Interviewer: The target is bacterial phosphoheptose isomerase, with the sequence: MKEELAKDPKFLNAMEAAALMLKSCLAEGGTIYACGNGGSACDAMHFTEELVARYKKERPGMRARHFLDPGILTCWANDYDYTSVFERQALTFCSPKDVLLAISTSGESENVLRAVQAAKKLGSKTLGLIGRDGGNLGPACDLALVVPVQETERIQEAHITIIHILCELLES

The starting minibinder is: QSRRELLTRAPKRIALIITGEDDEDVDVDDYEVSYYEKDNAVYFLARNINDGSEPIVVLRVIFN

The predicted pose of the binder on its target:
């Protein structure tokens, strides 16, 4: 039962739905939080840096923070466990005005999933930047953008491209 | 305008990346984009118009 829907504005604007979630957060005085592991940690930091500092336009900084402070990560992982390193920060900072951007190429990163679950319980919106089949993370987020390939490096390249697109949309 | 153009080009840019063609003489304008909905998701597809290839899914957007 497949049908071409290319001309339906609702389906053409899926990237705009992600941007609208982020714009609404910022308009209400909320903060965009971001987390991920490895290359996805780099993507989280890259995204928040583009918003706070600048991307292309001169404008005020946008409220964005990542969960990759090495002091927090090393203390918590050493004293407790690595699976809750982002959950702890979500429980500390996330509120109903906020959005958590969760980045995972596999969609199976336990520490990312736990952060999403914590953020949802606190009333935050959740946006996933995911790959492969979306894993357990896909259905857990309010909105998930899934790059449906297996190769981690291709997913990461697509993710940074999506991040730049989101930055451009937020500045428009 | 600029926003609509960016949104139209996004699936094409992703197609170039996931096919590995971003290092070759293949342009975003060589792709046409289509979409369909299944269950709670929207699937974005891209097809290279110059080589007769079948469309590939480049992005799946899940609304929960």
């Amino acid at each position: 039962m497949k049908e071409e829907l290319a001309k339906d504005p609702k389906f053409l604007n899926a990237m705009e739905a992600a941007a609208l979630m982020l714009k609404s957060c910022l308009a209400e005085g909320g903060t965009i939080y971001a987390c991920g592991n490895g290359g996805s940690a780099c993507d989280a930091m890259h995204f928040t840096e583009e918003l706070v500092a600048r991307y292309k336009k001169e404008r005020p900084g946008m409220r964005a923070r990542h969960f990759l402070d090495p002091g927090i990560l090393t203390c918590w992982a050493n004293d407790y466990d690595y699976t809750s390193v982002f959950e702890r920060q979500a429980l500390t900072f996330c509120s109903p005005k906020d959005v958590l951007l969760a980045i995972s190429t596999s969609g199976e990163s336990e520490n990312v999933l736990r952060a999403v679950q914590a953020a949802k319980k606190l009333g935050s919106k959740t946006l996933g930047l995911i790959g492969r089949d979306g894993g357990n993370l896909g259905p857990a987020c309010d909105l998930a953008l899934v790059v449906p390939v297996q190769e981690t490096e291709r997913i990461q390249e697509a993710h940074i491209t999506i991040i730049h697109i989101l930055c451009e949309l937020l500045e428009s | 305008q600029s926003r609509r153009e960016l949104l139209t080009r996004a699936p094409k840019r992703i197609a170039l990346i996931i096919t590995g063609e971003d290092d070759e003489d293949v342009d975003v304008d060589d792709y046409e984009v289509s979409y369909y909905e299944k269950d709670n998701a929207v699937y974005f597809l891209a097809r290279n118009i110059n080589d007769g290839s079948e469309p590939i899914v480049v992005l799946r957007v899940i609304f929960n």

Designer: Every structure and binding outcome here comes from computation, not from experiment.

Interviewer: The first design combines D39G and F44I. Binder D39, in a loop, has no steady contact, while F44, on strand 2, packs on target F11 and A14. What happens?

Designer: The pair is predicted to improve binding and becomes the incumbent. G39 makes no lasting contact, I44 keeps F11, and binder I14 and L59 now reach F11 too. Packing around that ring may benefit, but neither substitution can be credited alone.

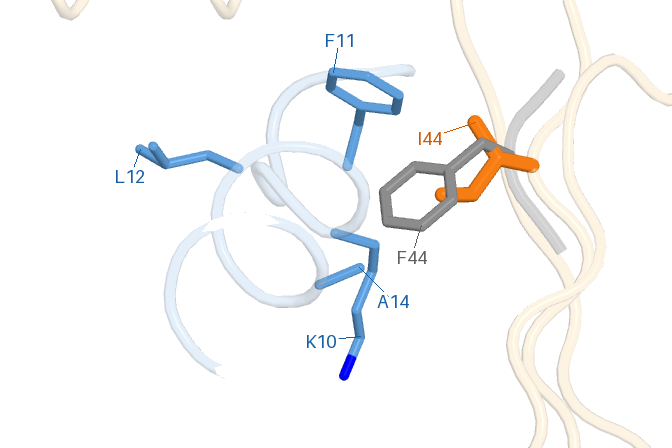
F44I near target F11 and A14, with the old side chain gray, the new one orange and target residues blue. Throughout, dashed lines are the polar contacts of just the one model drawn; the text counts only contacts that most of the models share.

Interviewer: What about I18V, where the binder's helix rests on target V149?

Designer: It scores level with the incumbent and is not kept. Valine still reaches V149, so the extra methyl group seems dispensable.

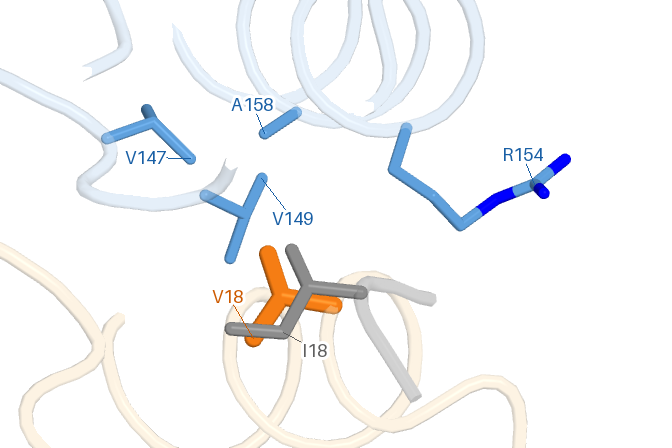
I18V beside target V149 and A158.

Interviewer: And R3K? That helix arginine lies against target L169 and S172.

Designer: It is predicted to be harmless, without displacing the incumbent. Lysine keeps L169 and forms a salt bridge with target E16, so either positive side chain appears to fit.

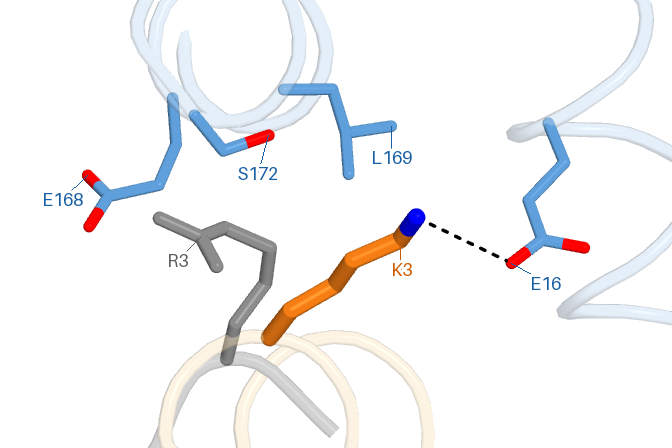
R3K with target E16, L169 and S172.

Interviewer: On strand 3, V58 grazes target V146 to P148, and L59 packs on target F11 and L145. How do V58F and L59I fare?

Designer: They score below the incumbent. Both new residues touch F11, but position 59 loses L145. That loss or the bulky ring could be responsible.

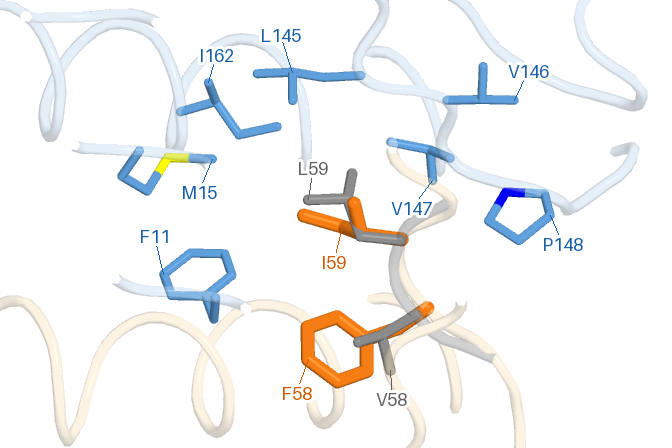
V58F and L59I near target F11 and L145.

Interviewer: Suppose L59M replaces that leucine, with R3K again at the contact with target L169 and S172?

Designer: Predicted binding is unchanged, so the incumbent stays. K3 pairs with target E16, though near the like-charged K23. M59 retains L145 and trades F11 for target M15 and I162; flexible methionine seems an adequate hydrophobic substitute.

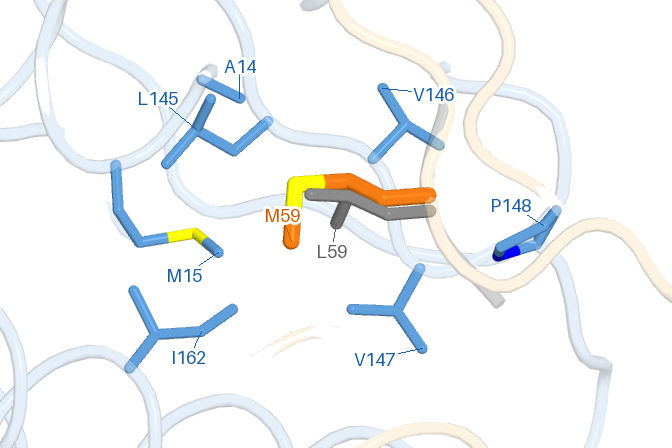
L59M among target M15, L145 and I162.

Interviewer: Y35, on strand 1, hydrogen-bonds to target D8 and packs on D8 and K10. What does Y35R do?

Designer: It is predicted to be harmless and is left out. Arginine only brushes target F11 to N13, suggesting the tyrosine's contacts are not essential.

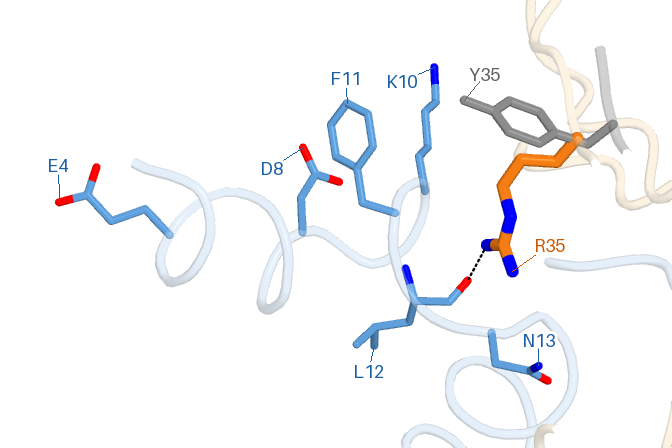
Y35R near target D8, K10 and F11.

Interviewer: Next come E32L and L59P. E32, on strand 1, sits near the like-charged target E3, and L59 touches target F11 and L145.

Designer: This design scores far below the incumbent, and no reliable bound arrangement emerges. Proline lacks a backbone NH and probably disrupts strand 3, which pairs with the target, although E32L may contribute.

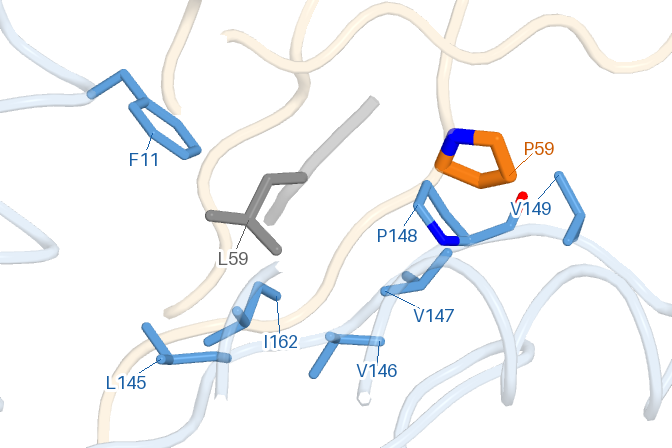
L59P, overlaid on the earlier design's pose, near target F11 and L145.

Interviewer: How about I14L with F63E? Binder I14, in the helix, contacts target F11, and F63, on strand 3, contacts target L143.

Designer: Together they tie with the incumbent, which stays. L14 adds target A158 and T161, while E63 hardly touches anything. A gain may offset a loss, or both may matter little.

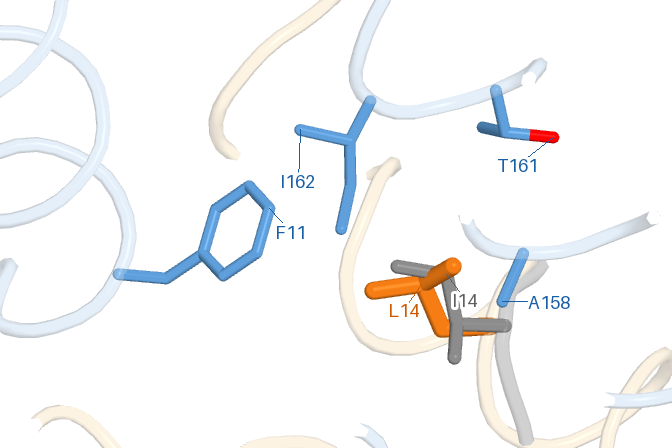
I14L with target F11, A158 and T161.

Interviewer: I62, also on strand 3, packs on target G138 and A144 and makes a backbone hydrogen bond with A144. What of I62V?

Designer: It is predicted to be harmless and is not adopted. The packing goes but the backbone bond survives, so strand pairing probably matters more here.

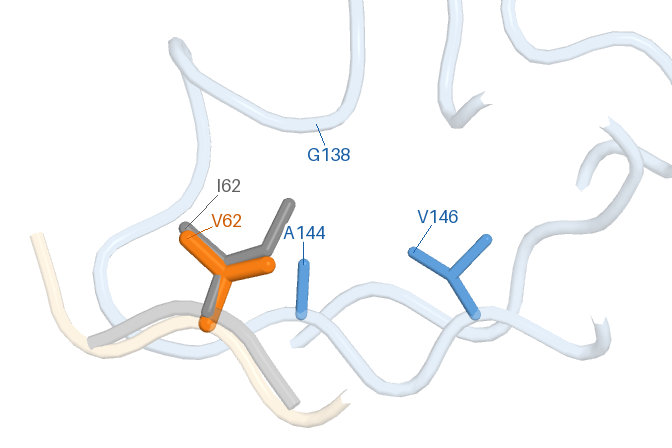
I62V beside target G138 and A144.

Interviewer: R4, in the helix, only skims target L12. How does R4L do?

Designer: It is predicted to be helpful, giving a new incumbent. Leucine packs on L12, plausibly a better partner for that nonpolar side chain than charged arginine. Nearby contacts shift too, with binder P11 gaining target M15.

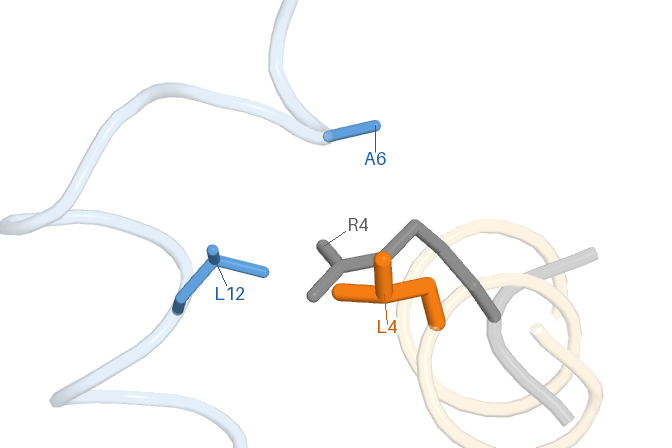
R4L near target A6 and L12.

Interviewer: And L7F, where the helix meets target M15, E16 and L169?

Designer: It scores about the same, and leucine stays. The ring keeps all three and adds target L12, so there seems to be room but no reward for bulk.

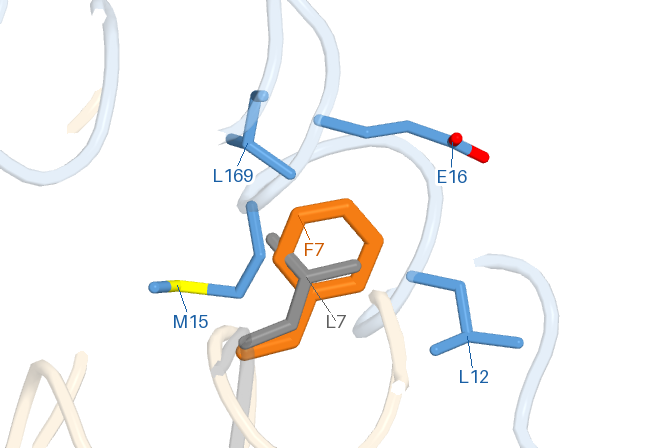
L7F among target L12, M15, E16 and L169.

Interviewer: What about V58Y with L59M? V58 still grazes target V146 to P148, and L59 rests on target L145.

Designer: The combination is predicted to impair binding. M59 keeps L145, while Y58 makes only glancing contacts. Methionine was tolerated earlier, and both designs with an aromatic at 58 fall behind, so I suspect the ring, though it never appears alone.

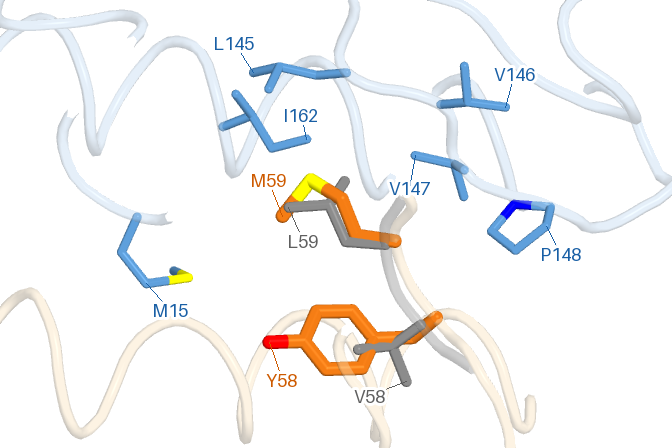
V58Y and L59M near target L145, V146 and P148.

Interviewer: E37, on strand 1, forms a salt bridge with target K10. What follows from E37N?

Designer: Predicted binding holds steady, and the incumbent remains. Asparagine loses the bridge and scarcely reaches K10, so that charge pair apparently contributes little.

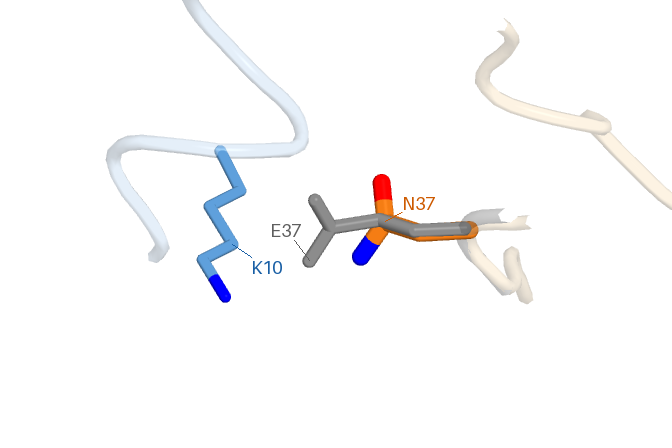
E37N beside target K10.

Interviewer: I44 now packs on target F11 and M15. How does I44W fare?

Designer: It is predicted to be harmful. Tryptophan touches target N13 instead, and binder P11 and V33 lose hydrophobic contacts. It is probably too large and rearranges the patch.

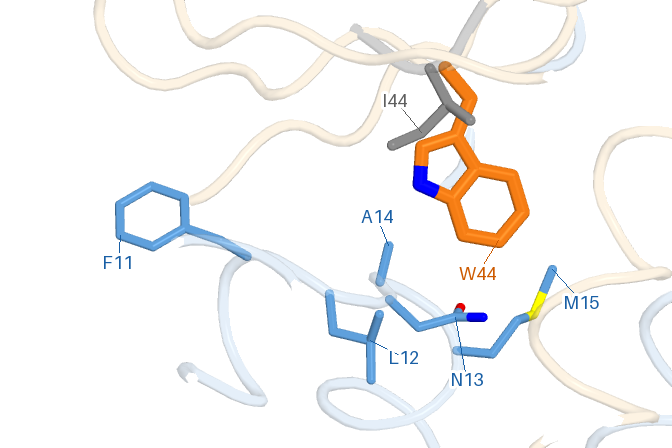
I44W near target F11, N13 and M15.

Interviewer: I18V comes up again, now alongside L4, with I18 still on target V149. What happens?

Designer: This time it scores above the incumbent and replaces it. Valine keeps V149, and binder R3, L7 and R13 gain packing on target E16, L12 and I165. The helix may settle differently, but the local contact does not explain the gain, and the earlier tie argues for caution.

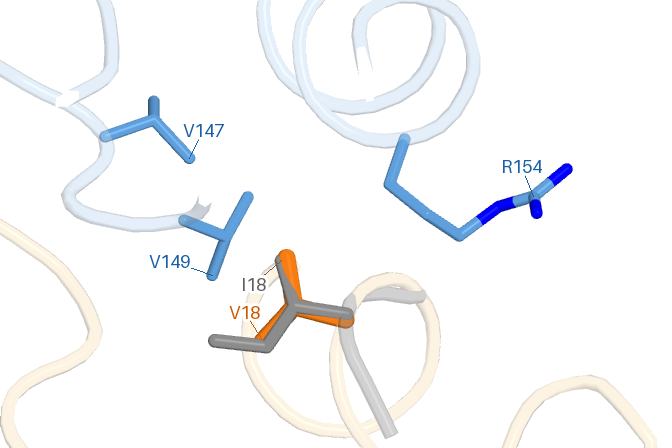
I18V with target V147, V149 and R154.

Interviewer: And I44F, restoring the original residue where isoleucine touches target F11 and M15?

Designer: It is predicted to be harmless, and isoleucine stays. Phenylalanine holds both contacts and adds target A14. Either seems to fit, which cautions against crediting F44I for the first design's gain.

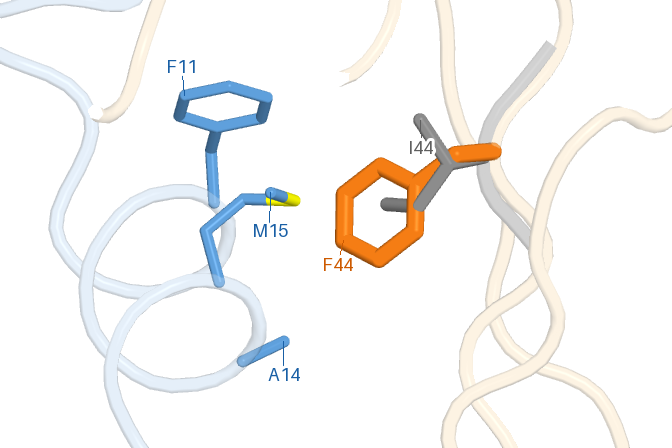
I44F against target F11, A14 and M15.

Interviewer: Binder R3 now has a salt bridge with target E16. What does R3E do?

Designer: It is predicted to impair binding. Glutamate pairs with target K23, hydrogen-bonds to S172 and packs on L169, but loses E16. Since lysine was tolerated, positive charge near E16 probably matters more.

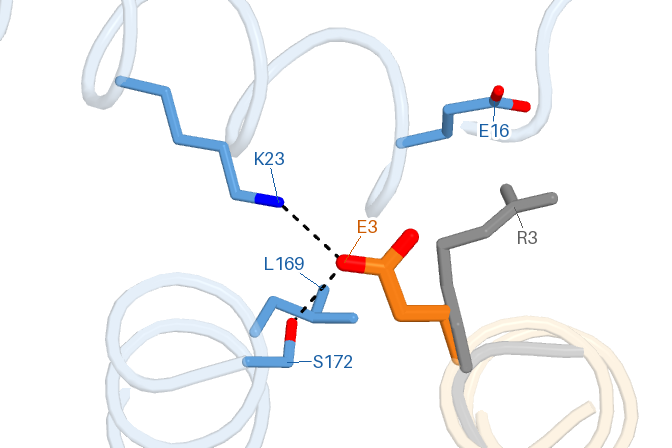
R3E with target E16, K23 and S172.

Interviewer: The binder's terminal N64 hydrogen-bonds to the backbone of target G138, C141 and D142, and packs on P139 and D142. What about N64Y?

Designer: It scores level and is not retained. Tyrosine keeps the backbone bond with D142 and packs on G138, P139 and C141, perhaps compensating for the lost hydrogen bonds.

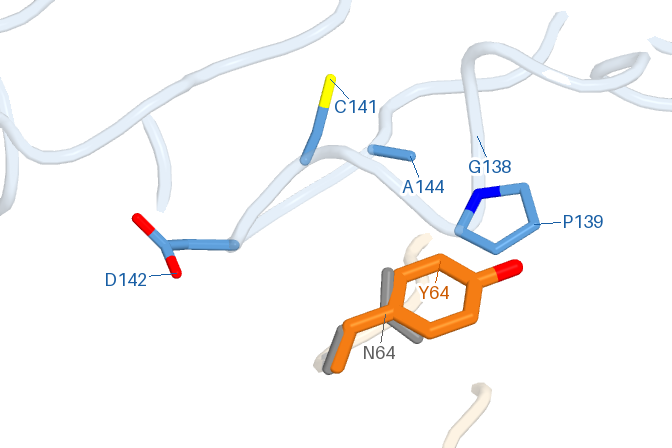
N64Y beside target G138, P139, C141 and D142.

Interviewer: Which design is best overall?

Designer: The one carrying R4L, I18V, D39G and F44I. It scores far above the start, with a confidently predicted interface.

Its sequence is: QSRLELLTRAPKRIALIVTGEDDEDVDVDDYEVSYYEKGNAVYILARNINDGSEPIVVLRVIFN

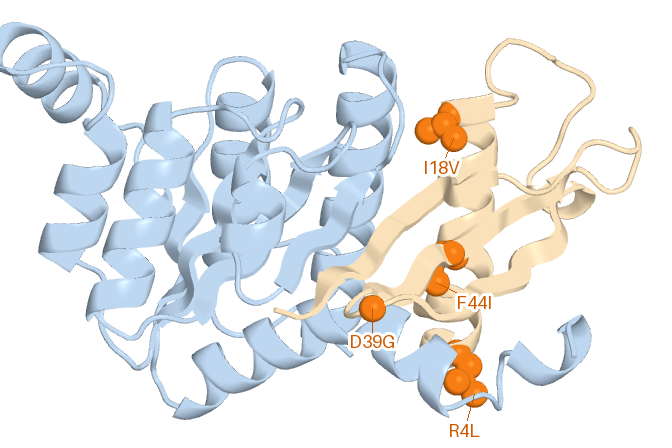
The final complex, target pale blue and binder pale orange, with side chains changed from the start as orange spheres.

Interviewer: So what does this target want from a binder?

Designer: The predictions favor a strand whose backbone pairs, through binder positions 60, 62 and 64, with target V146, A144 and D142, backed by hydrophobic packing. That means leucine or methionine at binder 59 against target L145, and isoleucine or phenylalanine at 44 against target F11 and M15. Along the binder's helix, they favor a positive charge at 3 near target E16, leucine at 4 against L12, nonpolar residues at 7 and 14, and, tentatively, valine at 18 against V149. Binder positions 35, 37 and 64 tolerate the side-chain changes tried. The predictions disfavor glutamate at 3 and tryptophan at 44 and, judging only from paired substitutions, aromatics at 58 and proline at 59.